# Interface mutations in a nanobody designed against thioredoxin

The starting design is a 119-residue nanobody (VHH) modelled against thioredoxin, a small protein that reduces disulfide bonds.

Target sequence: MSFQEPKNLSEFQALINQDKLVIVDFHATWCGPCKLIAPKLKNFAESYTDVVFAKVDVDEVPDVAGEYQVRAMPTIMYFKNGQKLDEVVGANVKSIEDKLKALTA

Starting nanobody: QVQLQESGGGLVQAGGSLRLSCAASGYTSSIDRRAWYRQAPGKEREFVAAISKGGSTKYADSVKGRFTISRDNAKNTVYLQMNSLKPEDTAVYYCAALVIGPDITNRYWGQGTQVTVSS

Here is the predicted structure of the unmutated complex.
């Protein structure tokens, strides 16, 4: 499994409009805590095979980051059928997985 | 909370110079990195220059050798000295500050200052 990397708002909207849970990692290259959680998110992607994992670099895709008002990194957002379901702000791996479990139950 | 205010923008002839200032207030001792970004009409905001708490600098290729970022810690202010200005440098310039914690990185923005370079 690989992370999807939408490159603009149009690709992002298409990605989140699936009838599957989509989890999006908003990150930046200068964000230390983002680097700490990246391996954990990769492990989750291997365990939650029915979930679509994506990442958005806030500097490379500023239109998406702006649309969803991402001000702090990492920010993890959960989507299904175009609707934002939940979010975790910060490198809280426990919270990220708790919400994965809740939204896939 | 960190608050940022830019100043020093304006209209300048090509080949000229401007110095931008960005004053910080609030929890300024927590700031780990100061940076300048710019956004031209119809384009995405792009990185210009950064300076770390330790003094290391980084520049976009398009401004290397022409722009210099510097700081005055006593005034909680960073500067962008812009020399040999080109019409392509016309943009709103934004300063930014990063606060890097163990769990979260916050980026704070100023309001922006307009730089217009006429040919």
């Amino acid at each position: 499994m690989s992370f999807q990397e939408p490159k603009n708002l149009s690709e992002f909207q298409a990605l989140i409009n699936q009838d599957k849970l989509v989890i999006v990692d908003f990150h930046a290259t200068w964000c230390g805590p983002c680097k700490l959680i990246a391996p954990k998110l990769k492990n989750f992607a291997e365990s939650y095979t029915d979930v679509v994992f994506a990442k958005v670099d806030v500097d490379e895709v500023p239109d998406v980051a702006g649309e969803y008002q991402v001000r702090a990194m990492p920010t993890i957002m959960y989507f299904k059928n175009g609707q934002k379901l939940d979010e975790v702000v910060g490198a809280n791996v426990k919270s990220i997985e708790d919400k994965l479990k809740a939204l896939t139950a | 909370q960190v608050q940022l205010q830019e100043s020093g923008g304006g209209l300048v002839q090509a080949g000229g110079s401007l110095r931008l200032s960005c004053a910080a207030s609030g929890y300024t001792s927590s700031i780990d990195r100061r940076a300048w970004y710019r956004q031209a009409p119809g384009k995405e905001r792009e990185f210009v220059a950064a300076i770390s708490k330790g003094g290391s600098t980084k520049y976009a290729d398009s401004v290397k050798g022409r722009f210099t970022i510097s700081r005055d810690n006593a005034k909680n202010t960073v500067y962008l000295q812009m020399n040999s200005l080109k019409p392509e440098d016309t943009a709103v310039y934004y300063c930014a500050a990063l606060v890097i914690g163990p769990d979260i990185t916050n980026r704070y923005w100023g309001q922006g200052t307009q730089v217009t370079v006429s040919s």

Residues are numbered sequentially along each chain, not by an antibody scheme. The nanobody sits on the target mainly through its third hypervariable loop, CDR3, where D103, T105 and R107 form backbone-to-backbone hydrogen bonds with target A91, M73 and R71, respectively. Binder L98, T105 and R107 gather around target W30, and I104 lies against target A72, V89 and G90. R107 also forms a salt bridge with target D59. In the nanobody framework, E44 rests on target P62, near the like charge of target D63.

All structures and effects on binding described here are computed predictions, not laboratory measurements. Each variant is built on and compared with the reference, the best design up to that point.

## R33F

Binder R33, in CDR1, only grazes target W30. Under R33F, predicted affinity for the target goes down. The variant has no reliably placed pose, so contacts cannot explain the loss, although a rigid ring may be a poor substitute for a flexible chain. The starting design remains the reference.

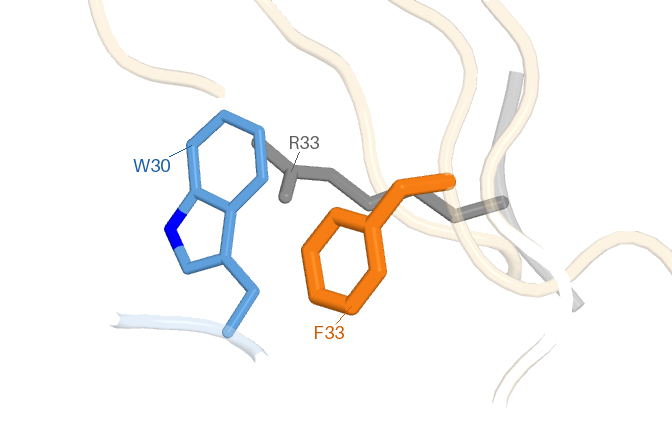
R33F beside target W30, with the old side chain in gray, the new one in orange and the target in blue. Here and below, any dashes link polar atoms that lie close in one sampled model; the text counts only contacts that most of the models share.

## T105A

Binder T105 lies against target W30 and C31 and bonds through its backbone to target M73. Against the reference, T105A likely wins on binding, by a large margin. Alanine keeps these contacts, and binder I100 now reaches target W30. Threonine's hydroxyl or its branch next to the backbone may fit poorly on this largely nonpolar patch. T105A is carried forward.

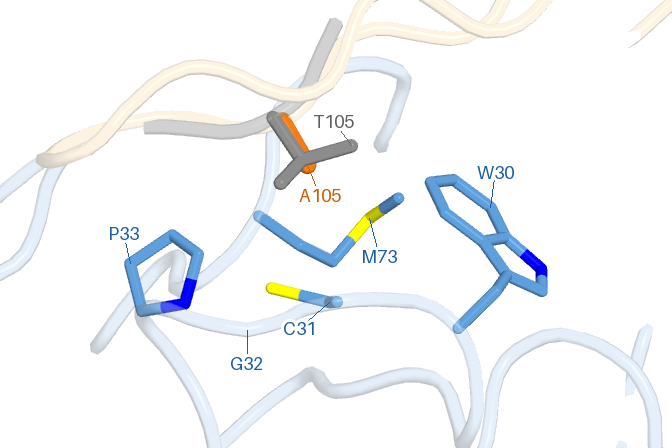
T105A with target W30, C31, G32, P33 and M73.

## I100V+G101L

Binder I100 rests on target W30, while G101 only brushes target P33. The I100V+G101L variant gives a predicted loss of affinity. Both positions keep their contacts, but binder N106 loses the contact it has with target A72 in the reference. A shorter side chain at 100 or the loss of glycine's flexibility could be responsible, and the two cannot be separated here. Neither is kept.

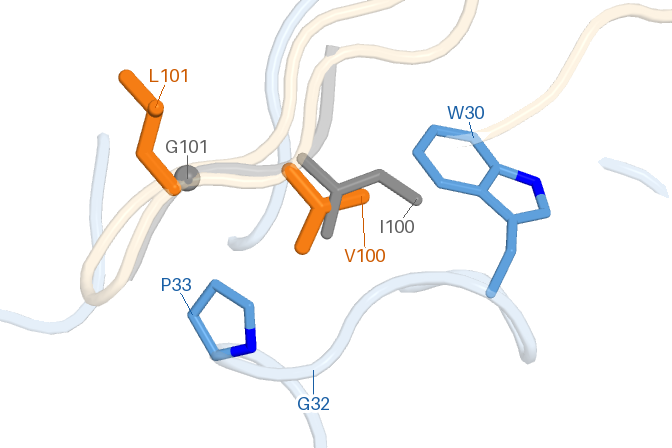
I100V+G101L with target W30, G32 and P33.

## L98E

Binder L98 sits against target W30. Under L98E, predicted binding is essentially unaffected. Glutamate still touches the tryptophan, binder R33 settles against it too, and framework Y37 meets target D59 with a hydrogen bond. Binder N106 leaves target A72. The added contacts may offset the cost of placing a charge beside a nonpolar ring. The reference keeps L98.

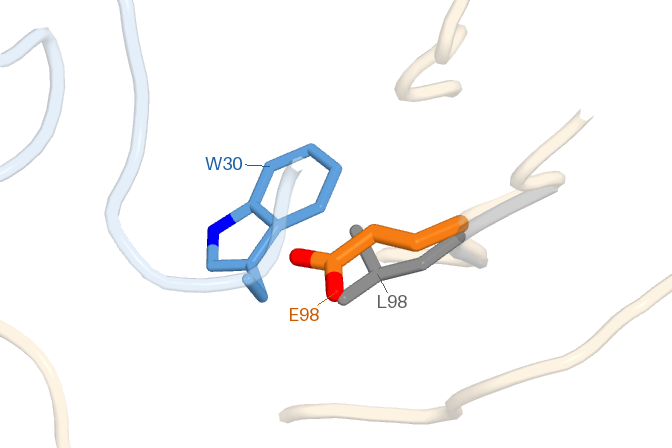
L98E beside target W30.

## R107V

Binder R107 contacts target W30, forms the salt bridge with target D59 and pairs with the backbone of target R71. Under R107V, predicted affinity goes down sharply. Valine preserves the tryptophan contact and backbone bond, but the salt bridge disappears, as does the contact of binder N106 with target A72. A short nonpolar side chain probably cannot replace arginine's reach and its charged guanidinium tip. R107 stays.

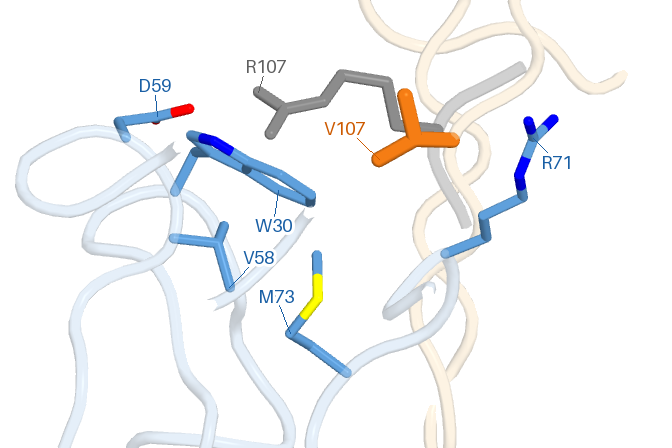
R107V with target W30, V58, D59, R71 and M73.

## R107F

R107F puts an aromatic ring in place of the same arginine, the partner of target W30, D59 and R71. Against the reference, it likely loses heavily on binding. The modelled pose is too uncertain for contacts to be read, though phenylalanine has no means of pairing with an aspartate's charge. The reference is unchanged.

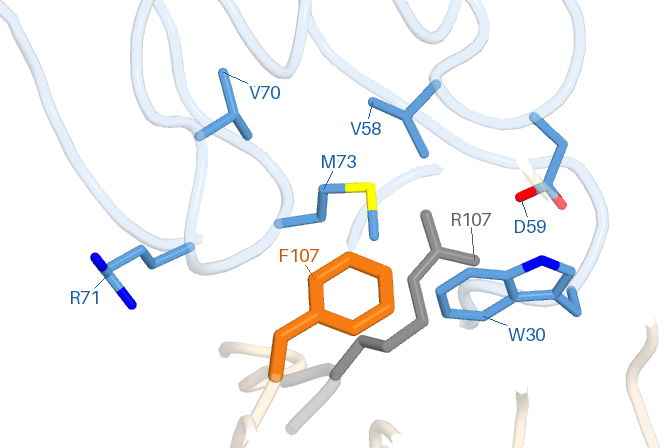
R107F with target W30, V58, D59, V70, R71 and M73.

## N106V

Binder N106 lies against target A72. The N106V variant gives a predicted gain in affinity. Valine touches the same residue and no new contact appears. Its nonpolar side chain may suit the alanine methyl group better, and its preference for an extended backbone may steady the hydrogen-bonded residues on either side. The reference becomes T105A+N106V.

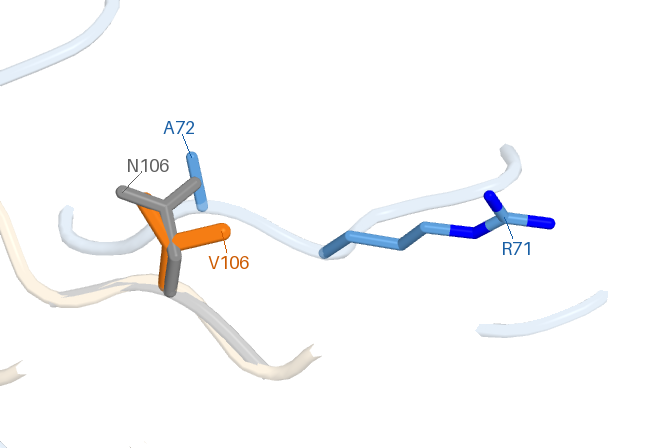
N106V with target R71 and A72.

## A105F

Binder A105 touches target W30 and C31 and bonds to the backbone of target M73. Under A105F, modelled binding is about the same. The pose shifts, however: phenylalanine lies among target W30, V58, V70, R71 and M73, and its backbone bond moves to target R71. Binder R33 gains a salt bridge with target D59, while binder Y37 bonds to that residue's backbone and touches target P62. Binder E44 also escapes the like charge of target D63.

In exchange, binder D103 loses its bond to target A91, and binder I104 leaves target A72. The gains and losses appear to cancel, and A105 is retained.

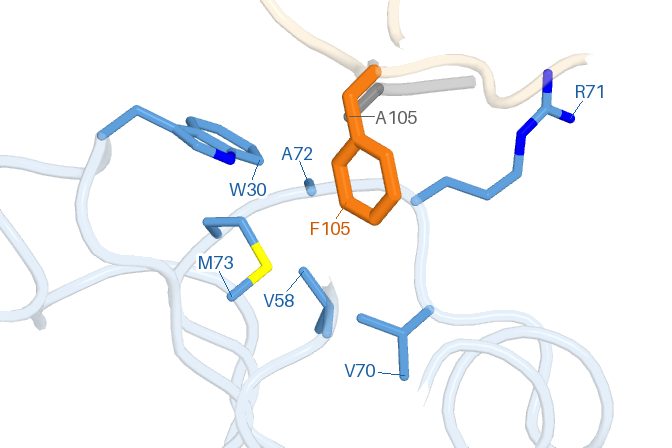
A105F, with the old binder laid onto the new pose, among target W30, V58, V70, R71, A72 and M73.

## R33D

R33D reverses the charge of a binder residue that makes only glancing contact with target W30. Under this mutation, predicted affinity goes down. Aspartate makes no stable contact with the target. The change in contacts is small, but a short acidic side chain may fill this position less well than a long one. R33 stays.

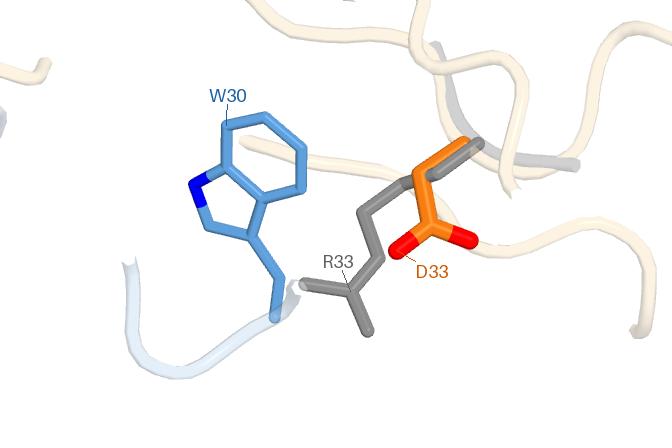
R33D near target W30.

## R33M

R33M replaces the same arginine, at the fringe of target W30, with an uncharged chain. Against the reference, it likely ties on binding. Methionine has no lasting target contact either, which suggests that length and flexibility matter more here than positive charge. The mutation is not adopted.

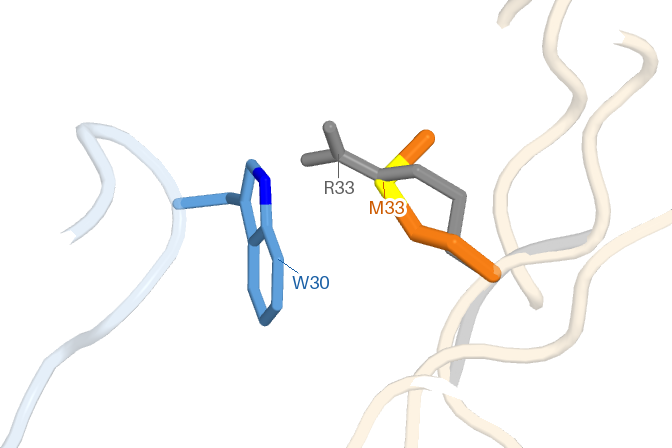
R33M near target W30.

## L98H+D103Y

Binder L98 rests on target W30, and D103 pairs with the backbone of target A91. The L98H+D103Y variant gives a predicted affinity gain. Both interactions persist, binder R33 now presses against target W30, and binder Y37 touches and hydrogen-bonds to target D59. Histidine may sit well against the tryptophan ring, or tyrosine may suit its nonpolar surroundings better than aspartate, but neither mutation can be credited alone. Both join the reference.

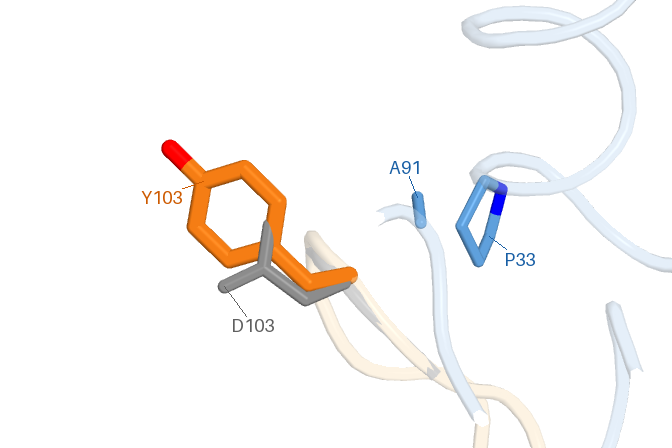
D103Y with target P33 and A91.

## R33T+H98S

Binder R33 and H98 now both lie against target W30. Under R33T+H98S, predicted binding is far worse. Serine still touches the tryptophan, whereas threonine has no consistent target contact. Two smaller side chains probably leave the ring less well covered, though the share of each is unknown. The reference stands.

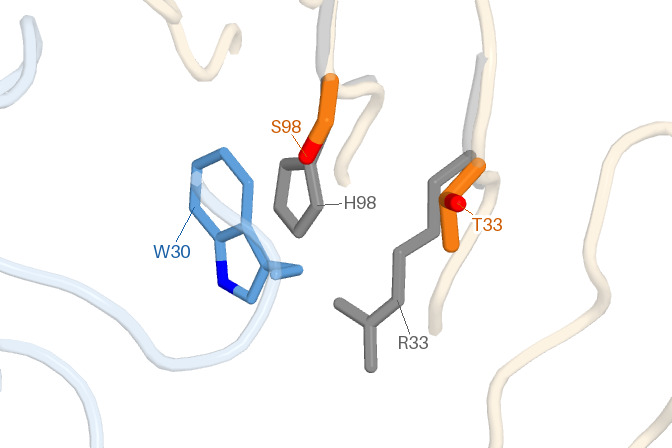
R33T+H98S around target W30.

## R107K

R107K keeps the positive charge of the binder residue that engages target W30, D59 and R71. Under this mutation, predicted affinity goes down steeply. Lysine retains the tryptophan contact, the salt bridge and the backbone bond, so the contacts do not account for the result. Arginine's flat guanidinium group may offer packing and hydrogen-bond geometry that an amine cannot match. R107 is retained.

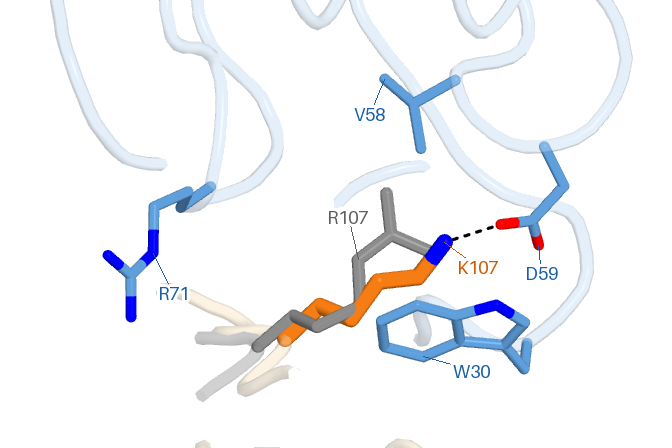
R107K with target W30, V58, D59 and R71.

## P102L+R107L

Binder P102 skims target P33 and L36, while R107 holds target W30, D59 and R71. Against the reference, P102L+R107L likely loses on binding. L102 remains peripheral. L107 keeps the backbone bond and lies against target W30, R71, A72 and M73, but the salt bridge is gone and binder A105 parts from target C31. Broader packing may partly compensate for the missing arginine, although the effect of P102L is not isolated. Neither mutation is kept.

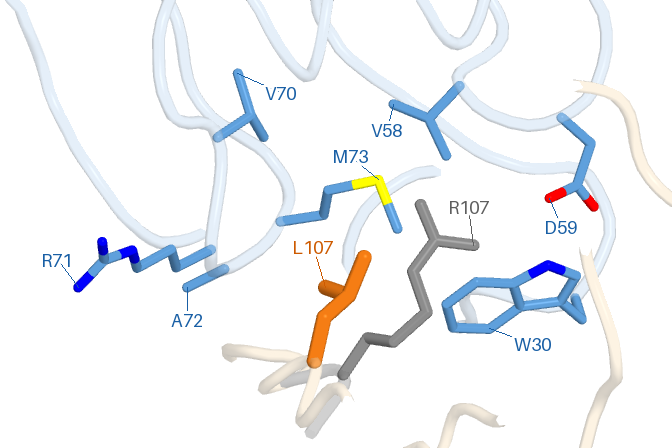
R107L with target W30, V58, D59, V70, R71, A72 and M73.

## R33H

In the reference, binder R33 leans on target W30. The R33H variant gives a predicted affinity loss. Histidine holds no stable target contact, plausibly because its compact ring lacks arginine's reach and flexibility. The reference is unchanged.

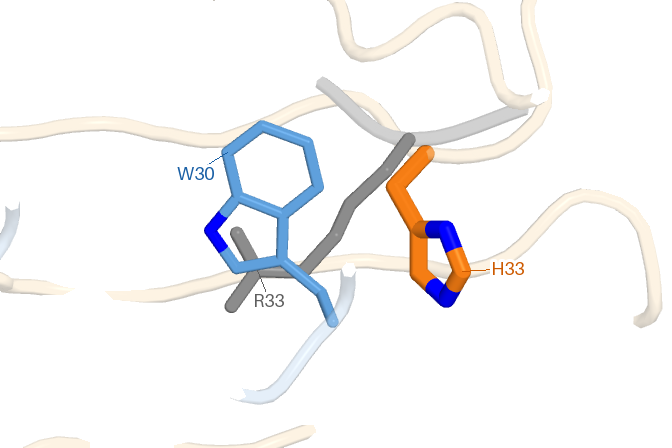
R33H near target W30.

## R33S+I104V

Binder R33 contacts target W30, and I104 spans target A72, V89 and G90. Under R33S+I104V, predicted binding is worse. Serine loses steady contact with the target, and valine keeps target A72 and G90 but no longer reaches V89. Either shortening could explain the loss, and neither is carried forward.

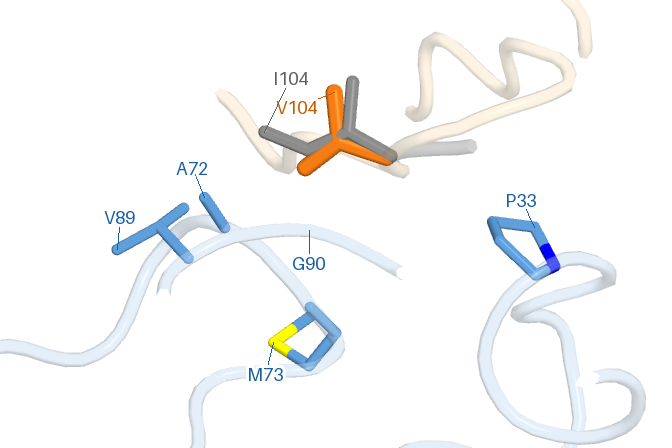
I104V with target P33, A72, M73, V89 and G90.

## L98H+D103Y+T105A+N106V

The best design overall carries these four CDR3 mutations. It is predicted to bind far better than the starting design, with a confidently modelled interface.

Final nanobody: QVQLQESGGGLVQAGGSLRLSCAASGYTSSIDRRAWYRQAPGKEREFVAAISKGGSTKYADSVKGRFTISRDNAKNTVYLQMNSLKPEDTAVYYCAAHVIGPYIAVRYWGQGTQVTVSS

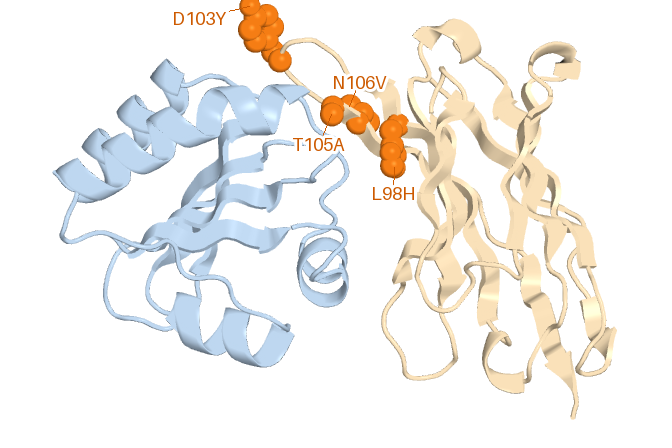
The whole final complex, with the target in pale blue, the binder in pale orange and the side chains that differ from the start as orange spheres.

## What the predictions favor

The predictions favor a CDR3 whose backbone at 103, 105 and 107 pairs with target A91, M73 and R71, while binder R33, H98, I100 and R107 surround target W30. Binder R107 and Y37 engage target D59. Arginine at 107 is the clearest preference, since even lysine is expected to weaken binding greatly.

At binder position 105, alanine is strongly preferred to threonine, and phenylalanine matches alanine in a shifted pose. Valine is preferred to asparagine at 106, facing target A72. H98 and Y103 are supported as a pair, and isoleucine at 104 provides the reach to target V89. Binder position 33 appears to need a long, flexible side chain, with methionine matching arginine in the one background tested.

The changes to avoid are replacing binder R107, placing a ring or a short acidic residue at 33, shortening 33 together with 98 or 104, and combining I100V with G101L.